The target is a RiboL-PSP-HEPN domain-containing protein from Pseudomonas. Its modelled binding site is mostly helical, with a nonpolar surface and an acidic stretch, and the starting design was a 65-residue, three-helix minibinder.

Target sequence: MEVLMEQDRLRELDYQYEQYEAEMKWFEEHPFLETYSIFTDKLRQLKLMVSRKADPFDDQMLQKMAYVHAVTLFEAMVGDVLKATVLAYPHLMSRMVNKLGEDKSRKFQLKEIAVLGLNGIVLGILNEQLYHNPVTVKHFVSIITGQSLTDTYMAAMQSVIEKRHDLVHRDGKTINDEPHFIDEKAVNTSIGVIENFANDIFESLEAAMKEPAALLMK

Starting binder sequence: MTRREYLRENREGYLALGAWFLDLIEEHLPGSEYARIAEERFVSRAADAFGLSREEARRLIAEKR

At the start, binder helix 1 lay against target Glu28, Ala88 and Tyr89. Helix 2 covered the nonpolar surface around target Pro90, Leu110 and Leu118, and helix 3 faced target Glu6, Asp14, Glu21 and Glu28. All structures were predicted, and every effect came from comparing predicted interfaces rather than from measurement.

## Position 28

Mutating histidine 28 to phenylalanine was predicted to be tolerated, without benefit, so the starting design remained the running best. Either ring on helix 2 rested against target Leu110, suggesting that a more hydrophobic side chain had little to add there.

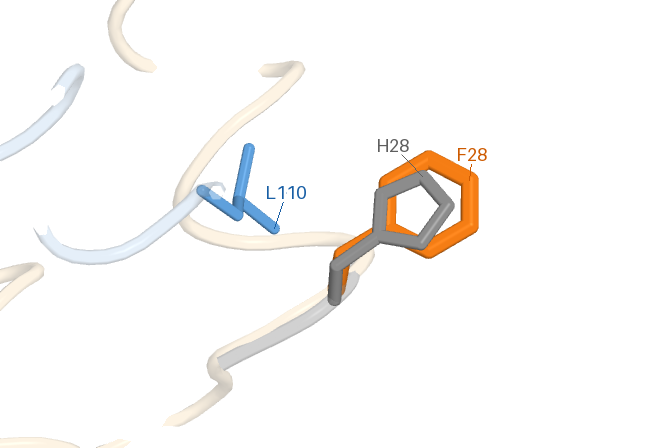
Histidine 28 to phenylalanine beside target Leu110, with the old side chain in gray, the new one in orange and the target in blue. Here and below, any dashes link polar atoms that lie close in one sampled model; the text counts only contacts that most of the models share.

## Position 13

Glycine 13 to alanine gave a predicted gain and was carried forward. Glycine had only grazed target Pro90 and Leu216, whereas alanine settled against Pro90. The methyl group probably filled a small gap, and alanine's preference for helices may also have steadied helix 2.

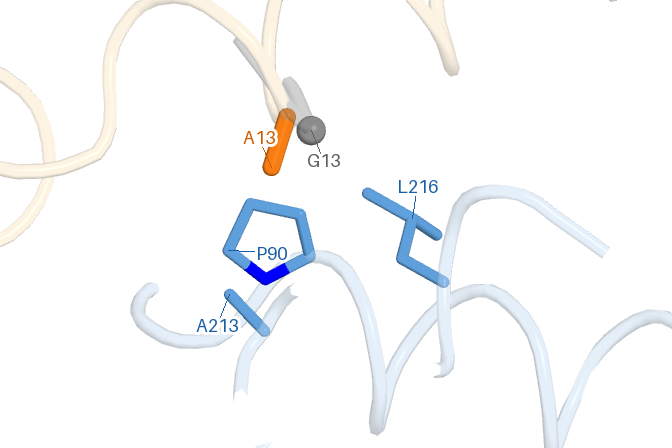
Glycine 13 to alanine, with target Pro90, Ala213 and Leu216.

## Positions 4, 29 and 52

This variant combined arginine 4 to lysine, leucine 29 to tyrosine and leucine 52 to valine. The predicted effect was positive, and it became the running best.

On helix 1, Lys4 gave up arginine's salt bridge to target Glu28. In the loops, Tyr29 kept leucine's contacts with target Leu110 and Lys111, while residue 52 had no lasting target contact in either form. Elsewhere, binder Trp20, Leu24 and Tyr34 gained packing against target Leu118, Leu110 and Ala114, respectively. That broader packing may explain the gain, but no single mutation could be credited.

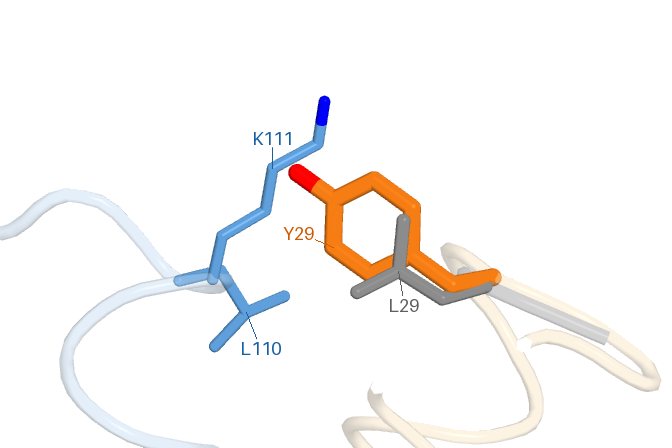
Leucine 29 to tyrosine, with target Leu110 and Lys111.

## Position 7

Leucine 7 to tryptophan was predicted to be strongly damaging and was dropped. Leucine on helix 1 had touched target Pro90, and tryptophan reached Ala88 as well. However, binder Arg3 lost its packing against target Leu87, and binder Arg45 its salt bridge to target Glu21. The bulky ring may have disturbed the surrounding fit.

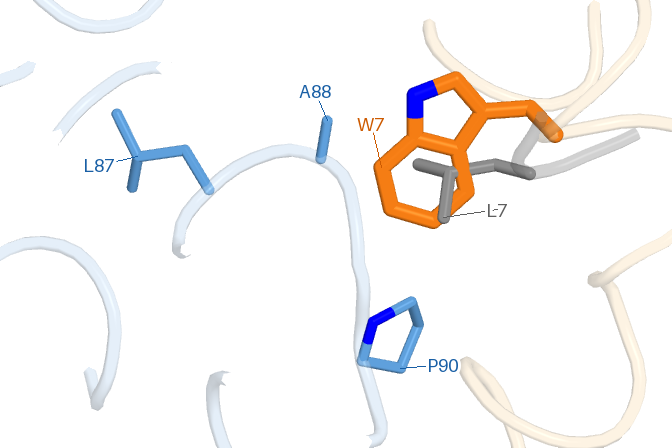
Leucine 7 to tryptophan, with target Leu87, Ala88 and Pro90.

## Positions 4, 25 and 45

Together, lysine 4 to arginine, isoleucine 25 to methionine and arginine 45 to glutamate produced a large predicted loss, and none was kept. The binder could not be placed reliably, so its new contacts were unknown. Previously, Lys4 had brushed target Glu28, Ile25 had lain against target Leu110 and Ala114, and Arg45 had paired with target Glu21 and Glu28. A glutamate facing those acids would plausibly be repelled, although its effect was not isolated.

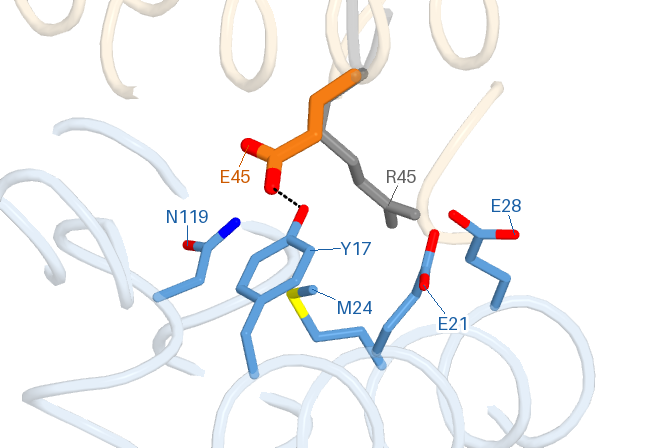
Arginine 45 to glutamate, with target Tyr17, Glu21, Met24, Glu28 and Asn119.

## Position 13 again

With alanine 13 to isoleucine, the design was much less likely to bind, by the model, so alanine stayed. Isoleucine retained the contacts with target Pro90 and Ala213 and added Leu216, while binder Arg3 lost packing against target Glu28. Taken with the glycine result, this suggested room for a methyl group but a poor fit for a larger, branched side chain.

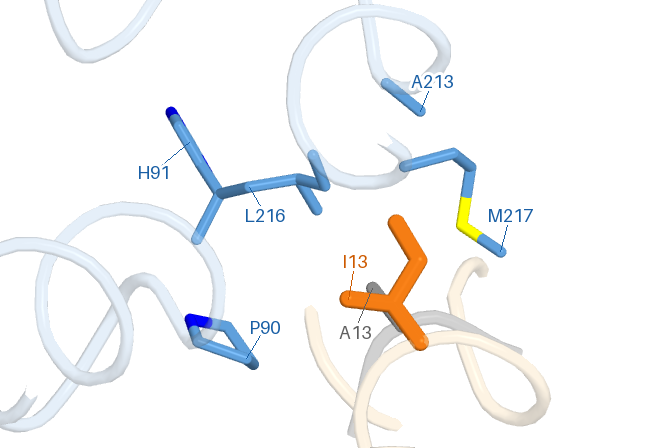
Alanine 13 to isoleucine, with target Pro90, His91, Ala213, Leu216 and Met217.

## Position 21

The predicted effect of phenylalanine 21 to valine was strongly negative, and the running best stood. The ring had stretched from helix 2 across target Ile113, Gly117 and Leu118, but valine reached only Leu118. Neighbouring binder Trp20 also came away from target Val97 and Leu118. A glycine leaves a shallow hollow on a protein surface, and valine was probably too short to cover this one.

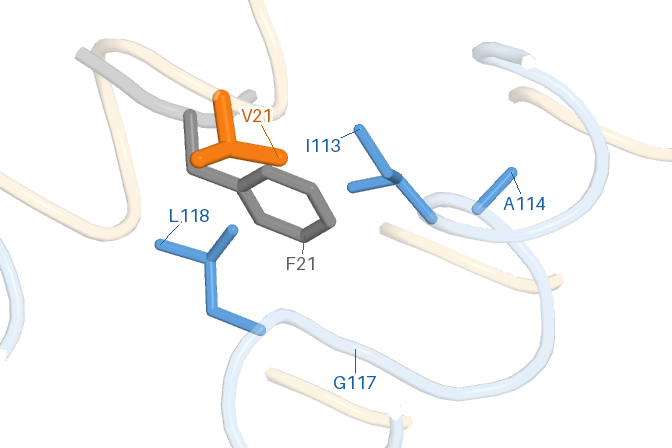
Phenylalanine 21 to valine, with target Ile113, Ala114, Gly117 and Leu118.

## Position 4

Lysine 4 to isoleucine brought a large predicted loss and was set aside. Isoleucine packed against target Glu28, which lysine had hardly reached, so the contacts alone did not explain the result. One possibility is that this acidic neighbourhood favors a positive charge even without a salt bridge.

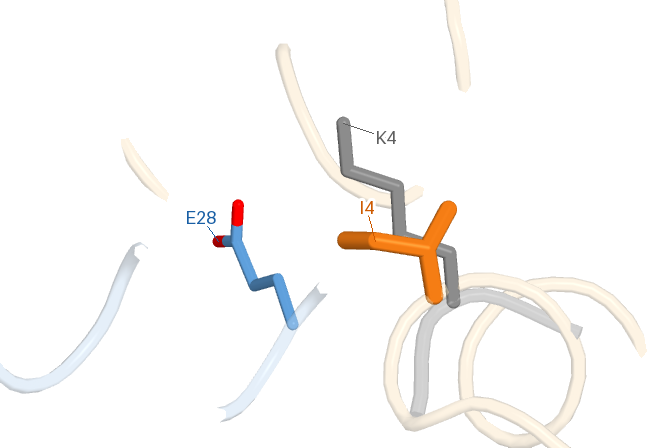
Lysine 4 to isoleucine, with target Glu28.

## Position 3

Changing arginine 3 to lysine was predicted to be very damaging, and arginine was retained. From helix 1 it had packed against target Met24, Glu28, Leu87 and Ala88, formed a salt bridge with Glu28 and hydrogen-bonded to the Leu87 backbone. Lysine held no stable target contact, and binder Trp20 lost target Leu118. Charge alone seemed insufficient: arginine's longer reach and flat guanidinium group can engage several partners at once.

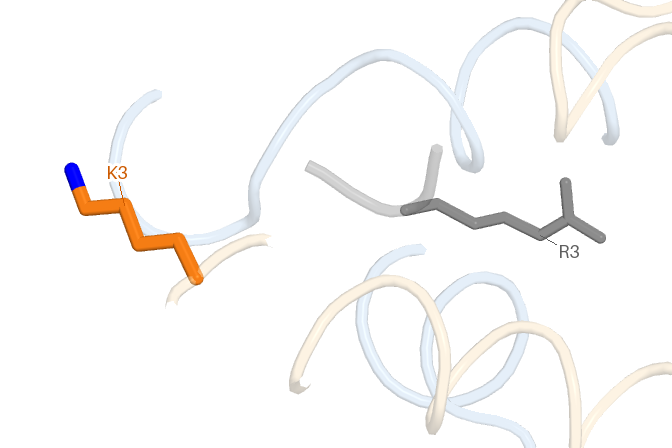
Arginine 3 to lysine, with the earlier binder superimposed on the new pose.

## Position 21 again

Phenylalanine 21 to isoleucine made binding far less likely, by the model, and was not adopted. Like valine, isoleucine kept target Leu118 but missed Ile113 and Gly117. Further along helix 2, binder Ala13, Tyr14 and Leu17 all lost target Pro90. Both replacements were hydrophobic, so the ring's size and shape probably mattered.

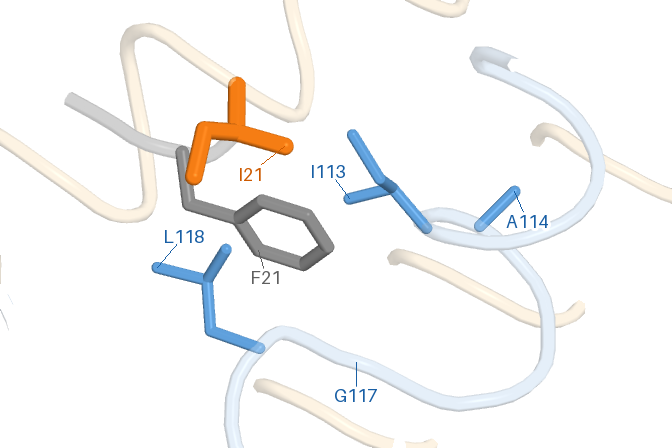
Phenylalanine 21 to isoleucine, with target Ile113, Ala114, Gly117 and Leu118.

## Positions 3, 13 and 25

Arginine 3 to valine, alanine 13 to phenylalanine and isoleucine 25 to phenylalanine had a strongly negative predicted effect together, leaving the running best unchanged. No dependable pose emerged. Valine could not supply arginine's polar bonds to target Glu28 and Leu87, and Phe13 may have crowded target Pro90. Both readings agreed with the single mutations at those positions, but the contribution of each change, including Phe25, remained unresolved.

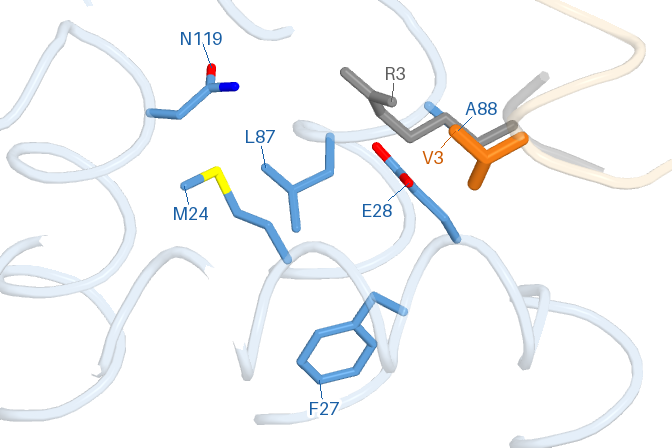
Arginine 3 to valine, with target Met24, Phe27, Glu28, Leu87, Ala88 and Asn119.

## Position 17

Leucine 17 to tyrosine led to a large predicted loss and was discarded. Leucine on helix 2 had nestled among target Pro90, Met93, Ser94, Leu118 and Met217, whereas tyrosine merely skimmed Leu118. Binder Ala13 and Tyr14 also lost target Pro90. The mostly nonpolar pocket appeared unable to accept a longer, rigid ring with a polar tip.

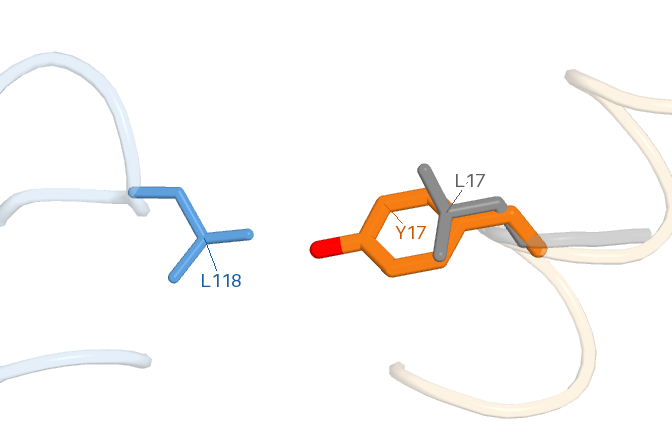
Leucine 17 to tyrosine near target Leu118, with the earlier binder superimposed on the new pose.

## Position 20

Tryptophan 20 to glutamine was predicted to be highly damaging, so tryptophan stayed. Its ring on helix 2 had covered target Val97 and Leu118, while the smaller, polar glutamine found no consistent partner. The binder shifted, and its Arg3, Tyr6 and Leu7 lost packing against target Leu87, Tyr89 and Pro90, respectively. The ring therefore seemed to help position the whole binder.

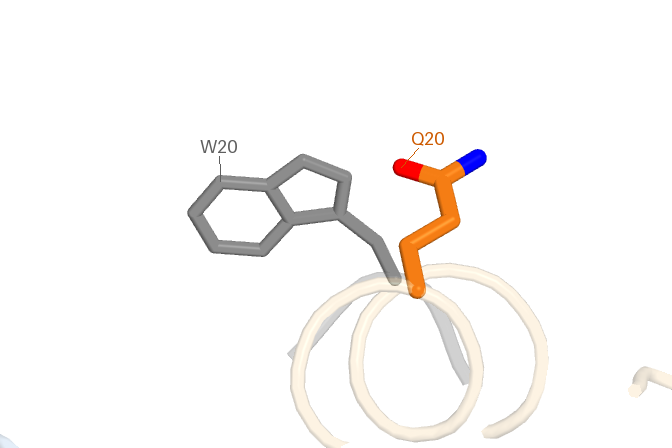
Tryptophan 20 to glutamine, with the earlier binder superimposed on the new pose.

## Position 45

Arginine 45 to glutamine was predicted to be advantageous and joined the running best. Arginine on helix 3 had formed salt bridges with target Glu21 and Glu28 and leaned on Met24, whereas glutamine only hydrogen-bonded to Glu21. Binder Asn10 gained target Ala213 and binder Trp20 gained target Met217, although binder Tyr34 lost target Ala114. The local contacts did not explain the gain; perhaps the shorter side chain let the binder settle better elsewhere.

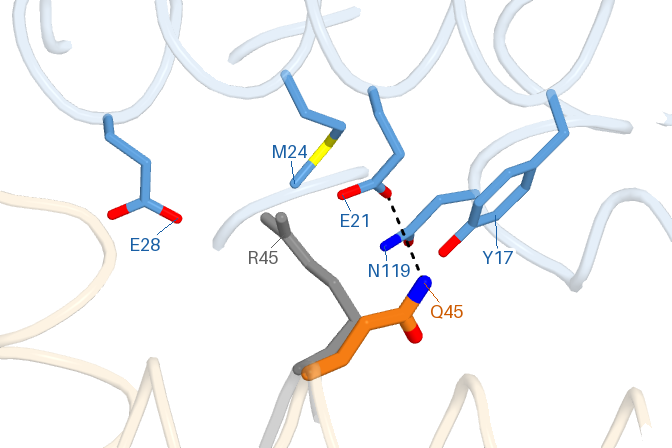
Arginine 45 to glutamine, with target Tyr17, Glu21, Met24, Glu28 and Asn119.

## Positions 24, 29 and 49

Leucine 24 to phenylalanine, tyrosine 29 to leucine and alanine 49 to isoleucine were jointly predicted to be tolerated, with no advantage, and were not carried forward. Binder residue 24 still touched target Leu110, residue 29 still touched target Leu110 and Lys111, and residue 49 remained without a steady partner. Binder Ile25 lost target Leu110. This patch seemed to accept varied side chains, though opposing effects could have cancelled.

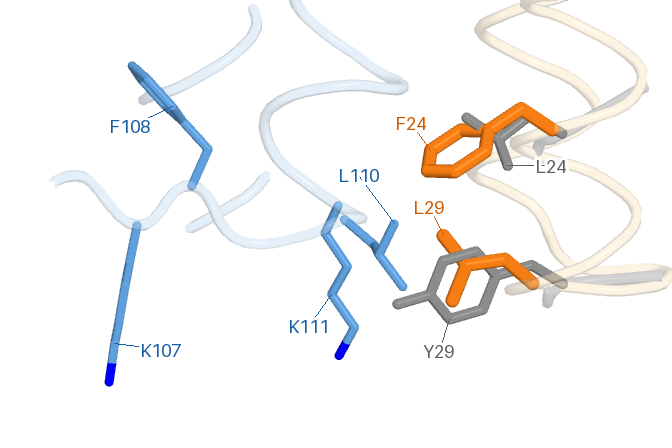
Tyrosine 29 to leucine and leucine 24 to phenylalanine, with target Lys107, Phe108, Leu110 and Lys111.

## The design and its interface

The best variant carried arginine 4 to lysine, glycine 13 to alanine, leucine 29 to tyrosine, arginine 45 to glutamine and leucine 52 to valine. By the model, it was far more likely to bind than the starting design, and its interface was predicted with confidence.

Final binder sequence: MTRKEYLRENREAYLALGAWFLDLIEEHYPGSEYARIAEERFVSQAADAFGVSREEARRLIAEKR

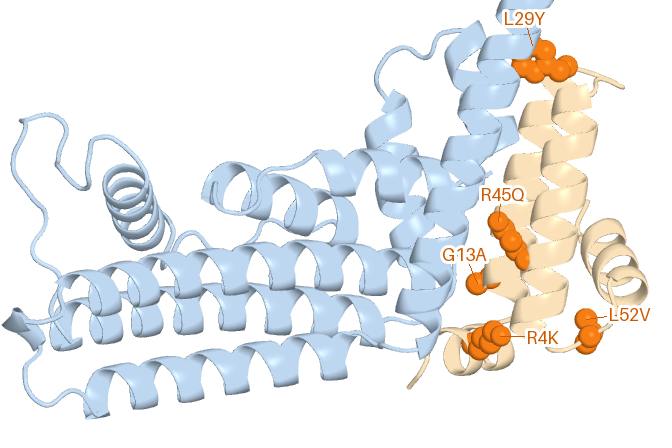
The final complex, with the target in pale blue, the binder in pale orange and side chains that differ from the start as orange spheres.

The predictions favored a closely fitted hydrophobic face on binder helix 2: a small alanine at 13 against target Pro90, leucine at 17 in the pocket by target Met93, tryptophan at 20 over target Val97 and Leu118, and phenylalanine at 21 across target Gly117. Packing around target Leu110 appeared less selective.

Along the acidic stretch, they favored arginine at binder position 3, bridging target Glu28 and the Leu87 backbone, lysine over isoleucine at 4, and glutamine over arginine at 45. Binder Tyr34 and Arg41 made polar contacts with target Glu6 and Asp14, respectively, but were never varied.

The predictions argued against extra bulk at binder positions 7, 13 and 17, losing the rings at 20 and 21, and replacing Arg3 even with lysine. More tentatively, they disfavored an acidic residue at 45.